# Side-chain changes in a nanobody designed against HPr

The target is the bacterial phosphocarrier protein HPr, and the binder is a nanobody, a single antibody variable domain.

Target sequence: MARLERMFLIVNTLGLHARAAAQLVQTANRYRAEVQVTKDGAEVNGKSIMGVLTLAAAKGTQIVVACEGEDAQAAMDALAKVIENGFGEK

Starting nanobody: EVKLVESGGGLVQPGGSLRLSCAASGFTFRINSMGWYRQTPGKQRDLVADIKNDGSIKYGDSVKGRFTISRDNTKNTVYLQMNSLKPEDTAVYYCAAKVLYPRHDIYWGQGTQVTVSS

Backbone model:
């Protein structure tokens, strides 16, 4: 199976802080696909709250989300909605 | 479901040749760019060759003149002919499909090992 990657810009004011990170992790955990998130070459497990928090991705930074598995496209689509909506934050 | 299946890797002596193939399915092959990348442990993936749907081609500097990328839209397959292989060409070679519109997605195959050694 192909590994799917997509680049996103962090748009919410607080970035990937605790609440936003929890939403990302919750969304990723709805899917069977492996999910990785990369910032500046540092890759973390997108299903690990501690992993995602260590990225400390601020507003205006770019992240790469990678999904691999049978439902990788569905996982990516769901993550894109959450990330592009700024995790429901201004 | 997008699938990219590489084949043709292996062990070869310096100066030798290999031909890699990547069979693609699950997307409209002929309208997307295809490419080959390679990665050694501890390093990021480097561009080897890219071929667009209009036939325009780009090569990495270290492989110009030695490698040739081509595609066959009737077989949904992209190829990499690798000639005059050197030990520094040793890497895992990945097929990539770049679906730039609308979401700028990149799909990667699992990779095929190429080892150039006596």
């Amino acid at each position: 199976m192909a590994r799917l990657e997509r680049m996103f810009l962090i748009v919410n004011t607080l970035g990937l802080h605790a609440r936003a990170a929890a939403q990302l992790v919750q969304t990723a955990n709805r899917y069977r696909a492996e999910v990785q998130v990369t910032k500046d070459g540092a890759e973390v497990n997108g299903k690990s709250i501690m992993g995602v928090l260590t990225l400390a991705a601020a507003k205006g930074t770019q992240i790469v989300v990678a999904c691999e598995g049978e439902d990788a496209q569905a996982a990516m689509d769901a993550l894109a909605k959450v990330i592009e909506n700024g995790f429901g934050e201004k | 479901e997008v699938k990219l299946v590489e084949s043709g890797g292996g062990l070869v002596q310096p100066g030798g040749s290999l031909r890699l193939s990547c069979a693609a399915s699950g997307f409209t092959f002929r309208i997307n760019s295809m490419g080959w990348y390679r990665q050694t442990p501890g390093k990021q993936r480097d561009l080897v060759a890219d071929i667009k749907n209009d036939g325009s081609i780009k090569y990495g500097d270290s492989v110009k003149g030695r490698f040739t990328i081509s595609r066959d839209n009737t077989k949904n397959t992209v190829y990499l002919q690798m000639n005059s292989l050197k030990p520094e060409d040793t890497a895992v070679y990945y097929c990539a499909a770049k679906v730039l519109y609308p979401r700028h997605d990149i799909y990667w195959g699992q990779g095929t090992q190429v080892t150039v050694s006596s």

Every structure and binding outcome described here is computed rather than measured. Residues are numbered sequentially along each chain, without an antibody numbering scheme.

The starting design lies along the target's N-terminal loop and first strand. Nanobody residues V2, W108 and I106 form backbone-to-backbone hydrogen bonds with target A2, R3 and E5, respectively. From the CDR3 loop, R103 and D105 meet target R6, while D105 and Y107 rest against target L4. In the framework, W108 also packs against and hydrogen-bonds to target E5, and E1 and Q110 contact target M1.

Each variant makes one change to the running best, which at first is this starting design.

## D105E

Lengthening the CDR3 aspartate to glutamate is expected to hurt. D105 packs against target L4 and forms a salt bridge with target R6, whereas the glutamate variant cannot be placed reliably on the target. Both residues are negative, so the extra methylene may put the charge out of position. D105 stays.

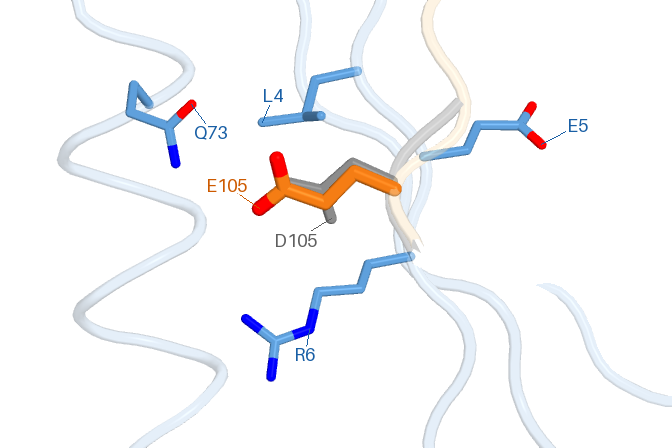
D105E near target L4, E5, R6 and Q73, with the old side chain in gray, the new one in orange and target residues in blue. The close-ups each come from a single predicted structure, whose polar contacts are dashed; the discussion ignores those that don't recur across predictions.

## R103D

Predicted affinity decreases when R103 in CDR3 becomes aspartate. The arginine lies against target R6, putting two positive charges together. An acid might seem a natural partner for R6, yet this variant has no dependable binding pose. Perhaps the packing of a long side chain matters more here than charge. The starting design remains the running best.

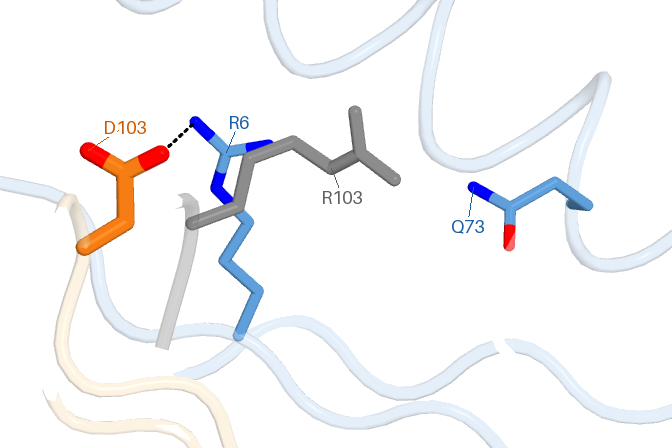
R103D, shown with target R6 and Q73.

## Y107R

Arginine in place of CDR3's Y107 is expected to hurt. The tyrosine packs against target A2 and L4 and hydrogen-bonds to target Q73; with arginine, the nanobody's placement becomes uncertain. A flexible, charged chain is probably a poor substitute for a ring over these nonpolar residues. The change is dropped.

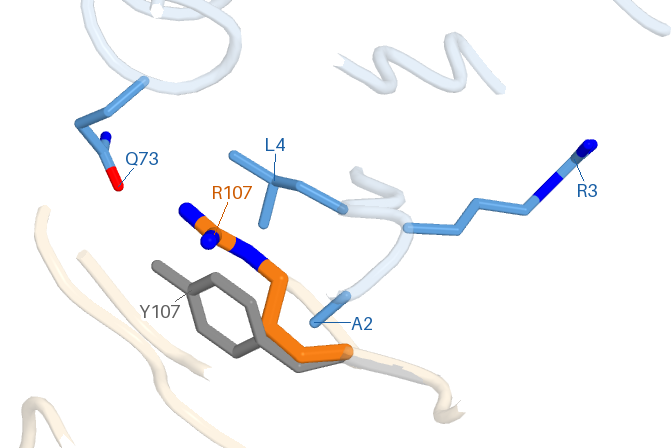
Y107R laid onto the earlier design's pose, beside target A2, R3, L4 and Q73.

## I106L

Swapping I106 in CDR3 for its isomer leucine decreases predicted affinity. Isoleucine pairs its backbone with that of target E5. Leucine could in principle make the same hydrogen bond, but no convincing complex emerges, and the contacts do not explain why. One possibility is that isoleucine, branched at its beta carbon, better supports an extended backbone. I106 is retained.

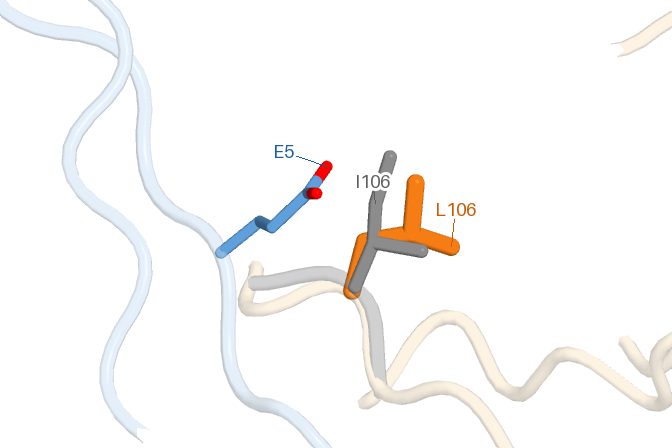
I106L superimposed on the earlier design's pose, next to target E5.

## Y107P

With proline at nanobody position 107, predicted affinity decreases. The ring that covers target A2 and L4 is gone, along with the hydroxyl near target Q73, and the variant has no well-defined pose. Proline also restricts the backbone, which could disturb the strand pairing made by its neighbours I106 and W108. The running best is unchanged.

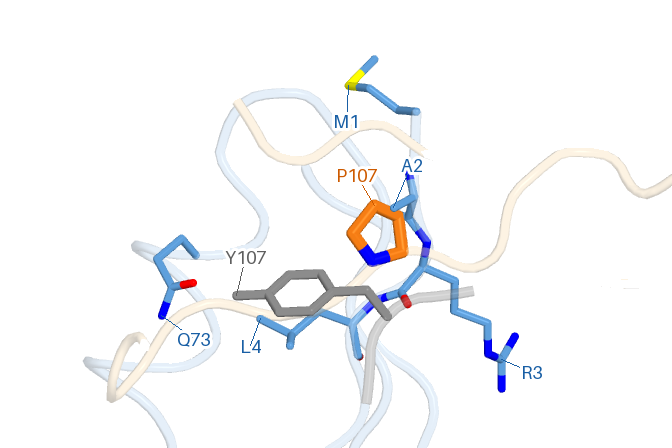
Y107P placed on the earlier design's pose, with target M1, A2, R3, L4 and Q73.

## Y107G

Reducing the nanobody's Y107 to glycine is expected to hurt. Glycine has no side chain to take over tyrosine's contacts with target A2, L4 and Q73, and the modelled complex is unreliable. Lost packing is the simplest reading, though a looser loop may contribute. This change is also set aside.

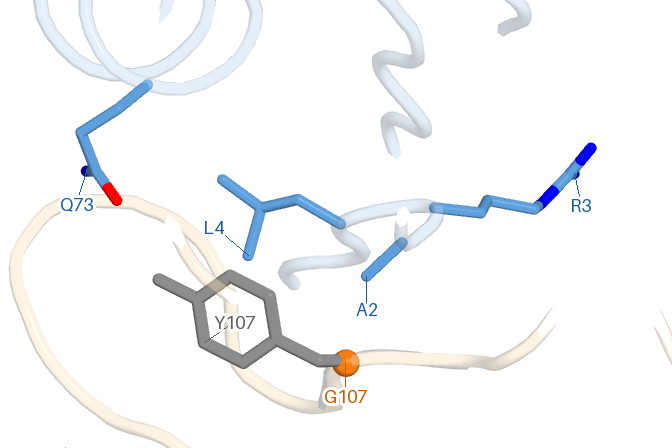
Y107G overlaid on the earlier design's pose, near target A2, R3, L4 and Q73.

## R103F

Predicted affinity increases when the nanobody's R103 becomes phenylalanine. Like the arginine, F103 packs against target R6, but it brings no positive charge of its own. An aromatic face is generally a good partner for arginine's flat, charged end. Keeping the packing while removing the repulsion would explain why phenylalanine fares better than either arginine or the short aspartate. This variant becomes the running best.

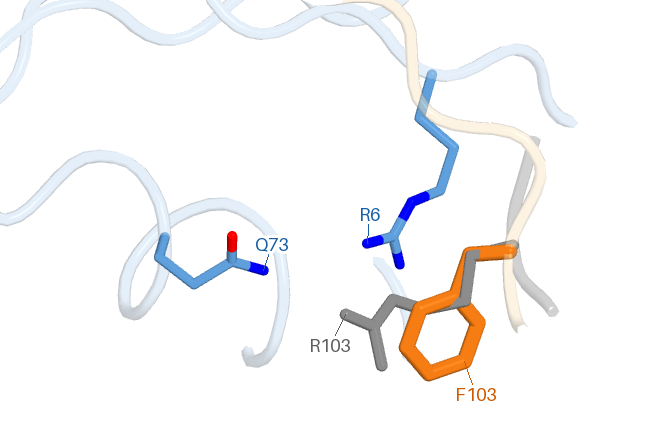
R103F alongside target R6 and Q73.

## F103Y

Turning the new F103 into tyrosine leaves predicted affinity about the same. Either ring rests against target R6, and the added hydroxyl picks up no further contact. The ring itself appears to do the work, and the running best keeps F103.

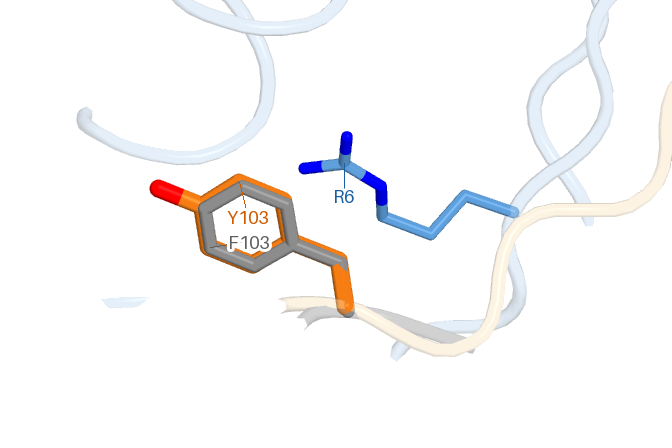
F103Y next to target R6.

## I106K

Lysine at nanobody position 106 is expected to hurt. Where isoleucine makes a backbone hydrogen bond to target E5, the lysine variant gives no trustworthy pose, so there is no evidence of a salt bridge to that glutamate. Like leucine, lysine lacks a beta branch and may hold the strand less well. I106 stays.

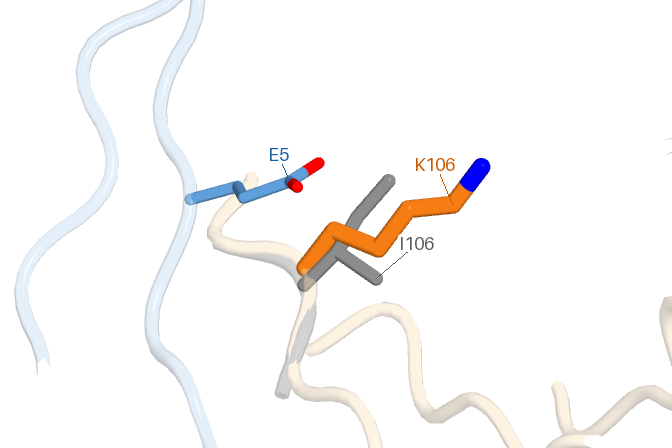
I106K, shown with target E5.

## I106T

Changing the nanobody's I106 to threonine decreases predicted affinity. The complex becomes too uncertain to confirm the backbone bond to target E5. Threonine is beta-branched, so branching alone cannot account for the preference for isoleucine. The position may need that shape together with nonpolar bulk, although the contacts leave this open. The change is not kept.

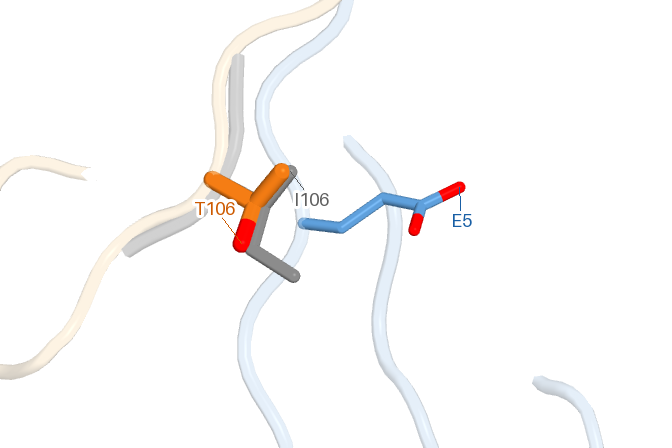
I106T beside target E5.

## Y107W

Tryptophan in place of the nanobody's Y107 is expected to help. W107 gives up the hydrogen bond to target Q73, keeps the packing against target A2 and L4, and extends it to target R3. Elsewhere, the nanobody's own L4 comes into contact with target A2.

Broad aromatic coverage thus seems to be worth more than the hydrogen bond, which also fits the results for arginine, proline and glycine. W107 joins F103 in the running best.

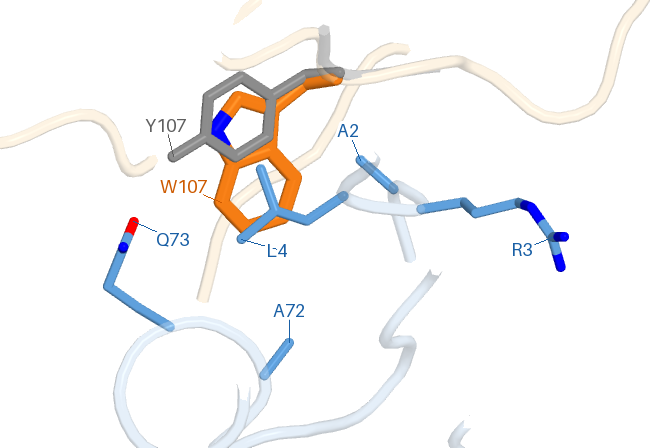
Y107W among target A2, R3, L4, A72 and Q73.

## W107E

Predicted affinity decreases sharply when the nanobody's W107 becomes glutamate. The indole ring spans target A2, R3 and L4, and without it the variant finds no reliable placement. Glutamate offers much less packing surface, and its charge is probably costly to bury against alanine and leucine. W107 is retained.

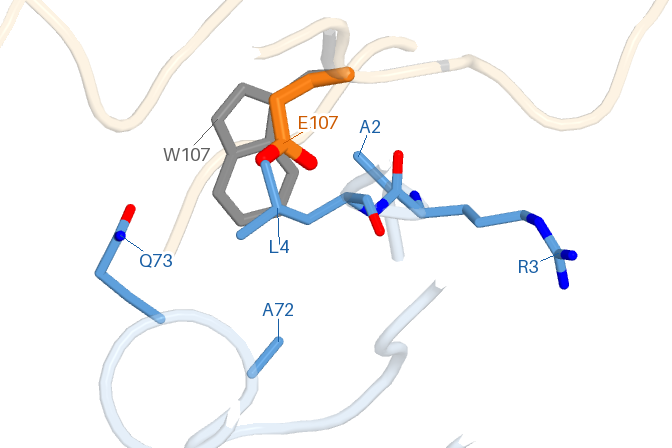
W107E laid onto the earlier design's pose, with target A2, R3, L4, A72 and Q73.

## F103W

Enlarging the nanobody's F103 to tryptophan is expected to make little difference. W103 lies against target R6, as phenylalanine does, and gains no other partner. Phenylalanine, tyrosine and tryptophan all fare alike, suggesting that a single ring supplies what this contact can use. F103 stays.

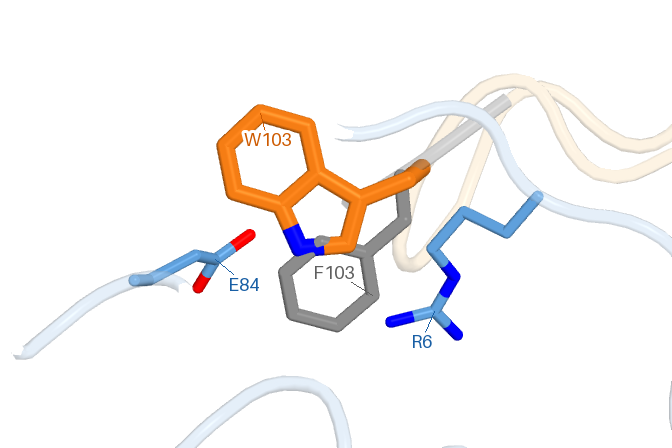
F103W, shown with target R6 and E84.

## D105R

Reversing the charge at nanobody position 105 with arginine is expected to hurt badly. Aspartate sits against target L4 and pairs with target R6, while the arginine variant has no credible pose. The change removes the acidic half of a salt bridge and would probably push a bulky positive group toward R6. It is discarded.

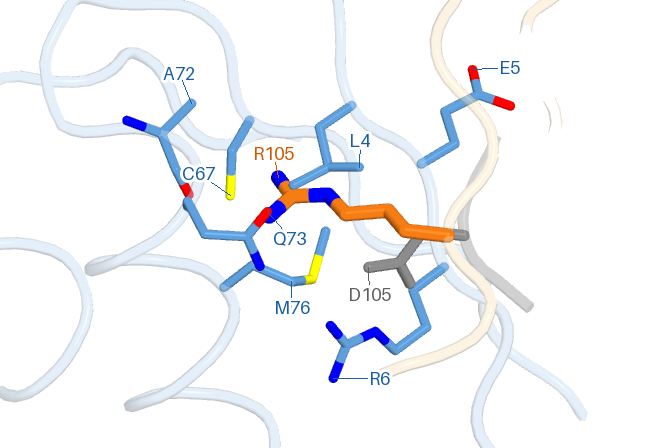
D105R set on the earlier design's pose, among target L4, E5, R6, C67, A72, Q73 and M76.

## D105W

Tryptophan at the same position brings a large decrease in predicted affinity. It could in principle pack against target L4, as aspartate does, but it cannot replace the salt bridge to target R6, and the binding geometry is left unresolved. Taken with glutamate and arginine, this suggests that the site needs both small size and negative charge. D105 remains.

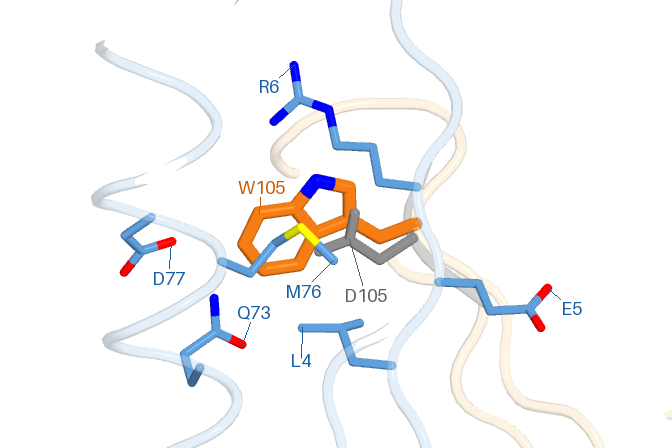
D105W near target L4, E5, R6, Q73, M76 and D77.

## N32D

Replacing N32 in CDR1 with aspartate increases predicted affinity. Neither residue touches the target consistently, and the contact between nanobody L4 and target A2 disappears, so the contacts do not explain the gain. The new charge might influence loop shape or longer-range electrostatics, but that is conjecture. D32 is carried forward.

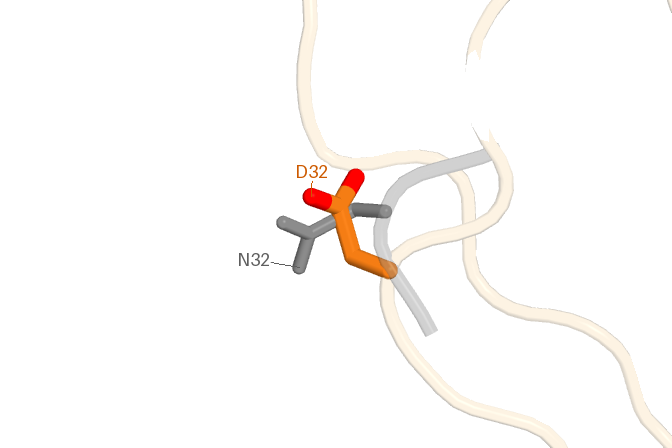
N32D, with no target residue close enough to be drawn.

## R103F, Y107W and N32D together

The best design overall carries these three changes: EVKLVESGGGLVQPGGSLRLSCAASGFTFRIDSMGWYRQTPGKQRDLVADIKNDGSIKYGDSVKGRFTISRDNTKNTVYLQMNSLKPEDTAVYYCAAKVLYPFHDIWWGQGTQVTVSS

Its predicted affinity is far higher than that of the starting design, though confidence in the modelled interface is only moderate. F103 and D105 both engage target R6, D105 and W107 pack against target L4, and W107 also covers target A2. The contact between W107 and target R3 does not persist in this model. I106 and W108 keep their backbone bonds, while Q110 hydrogen-bonds to target E68 as well as to the backbone of target M1.

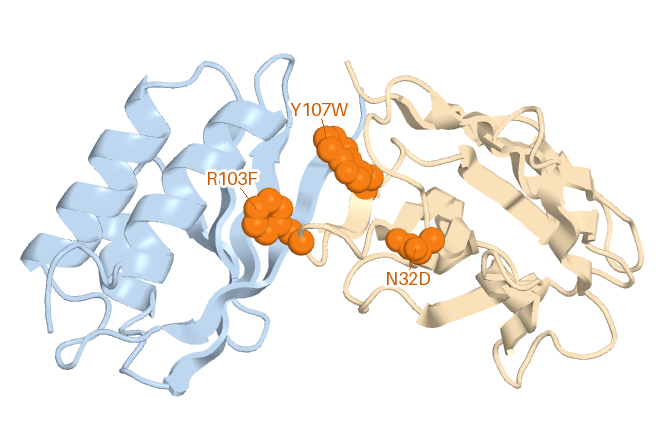
The whole final complex, with the target in pale blue, the nanobody in pale orange and the side chains changed by N32D, R103F and Y107W as orange spheres.

## What this target wants from a binder

The predictions favor a binder that pairs its backbone with HPr's first strand, here through I106 and W108, and covers the neighbouring target side chains. At nanobody position 107 they favor a large aromatic ring over target A2 and L4, with tryptophan ahead of tyrosine. Around target R6 they favor two partners: a short acid at 105 for the salt bridge and an uncharged aromatic at 103, where phenylalanine, tyrosine and tryptophan serve about equally. Isoleucine is preferred among the residues tried at 106, and aspartate over asparagine at 32, in both cases for reasons the contacts do not reveal.

The predictions argue against arginine or aspartate at 103, a longer or bulkier residue at 105, and a charged residue, glycine or proline at 107. Even conservative changes along this strand deserve caution, since D105E and I106L are both expected to weaken binding.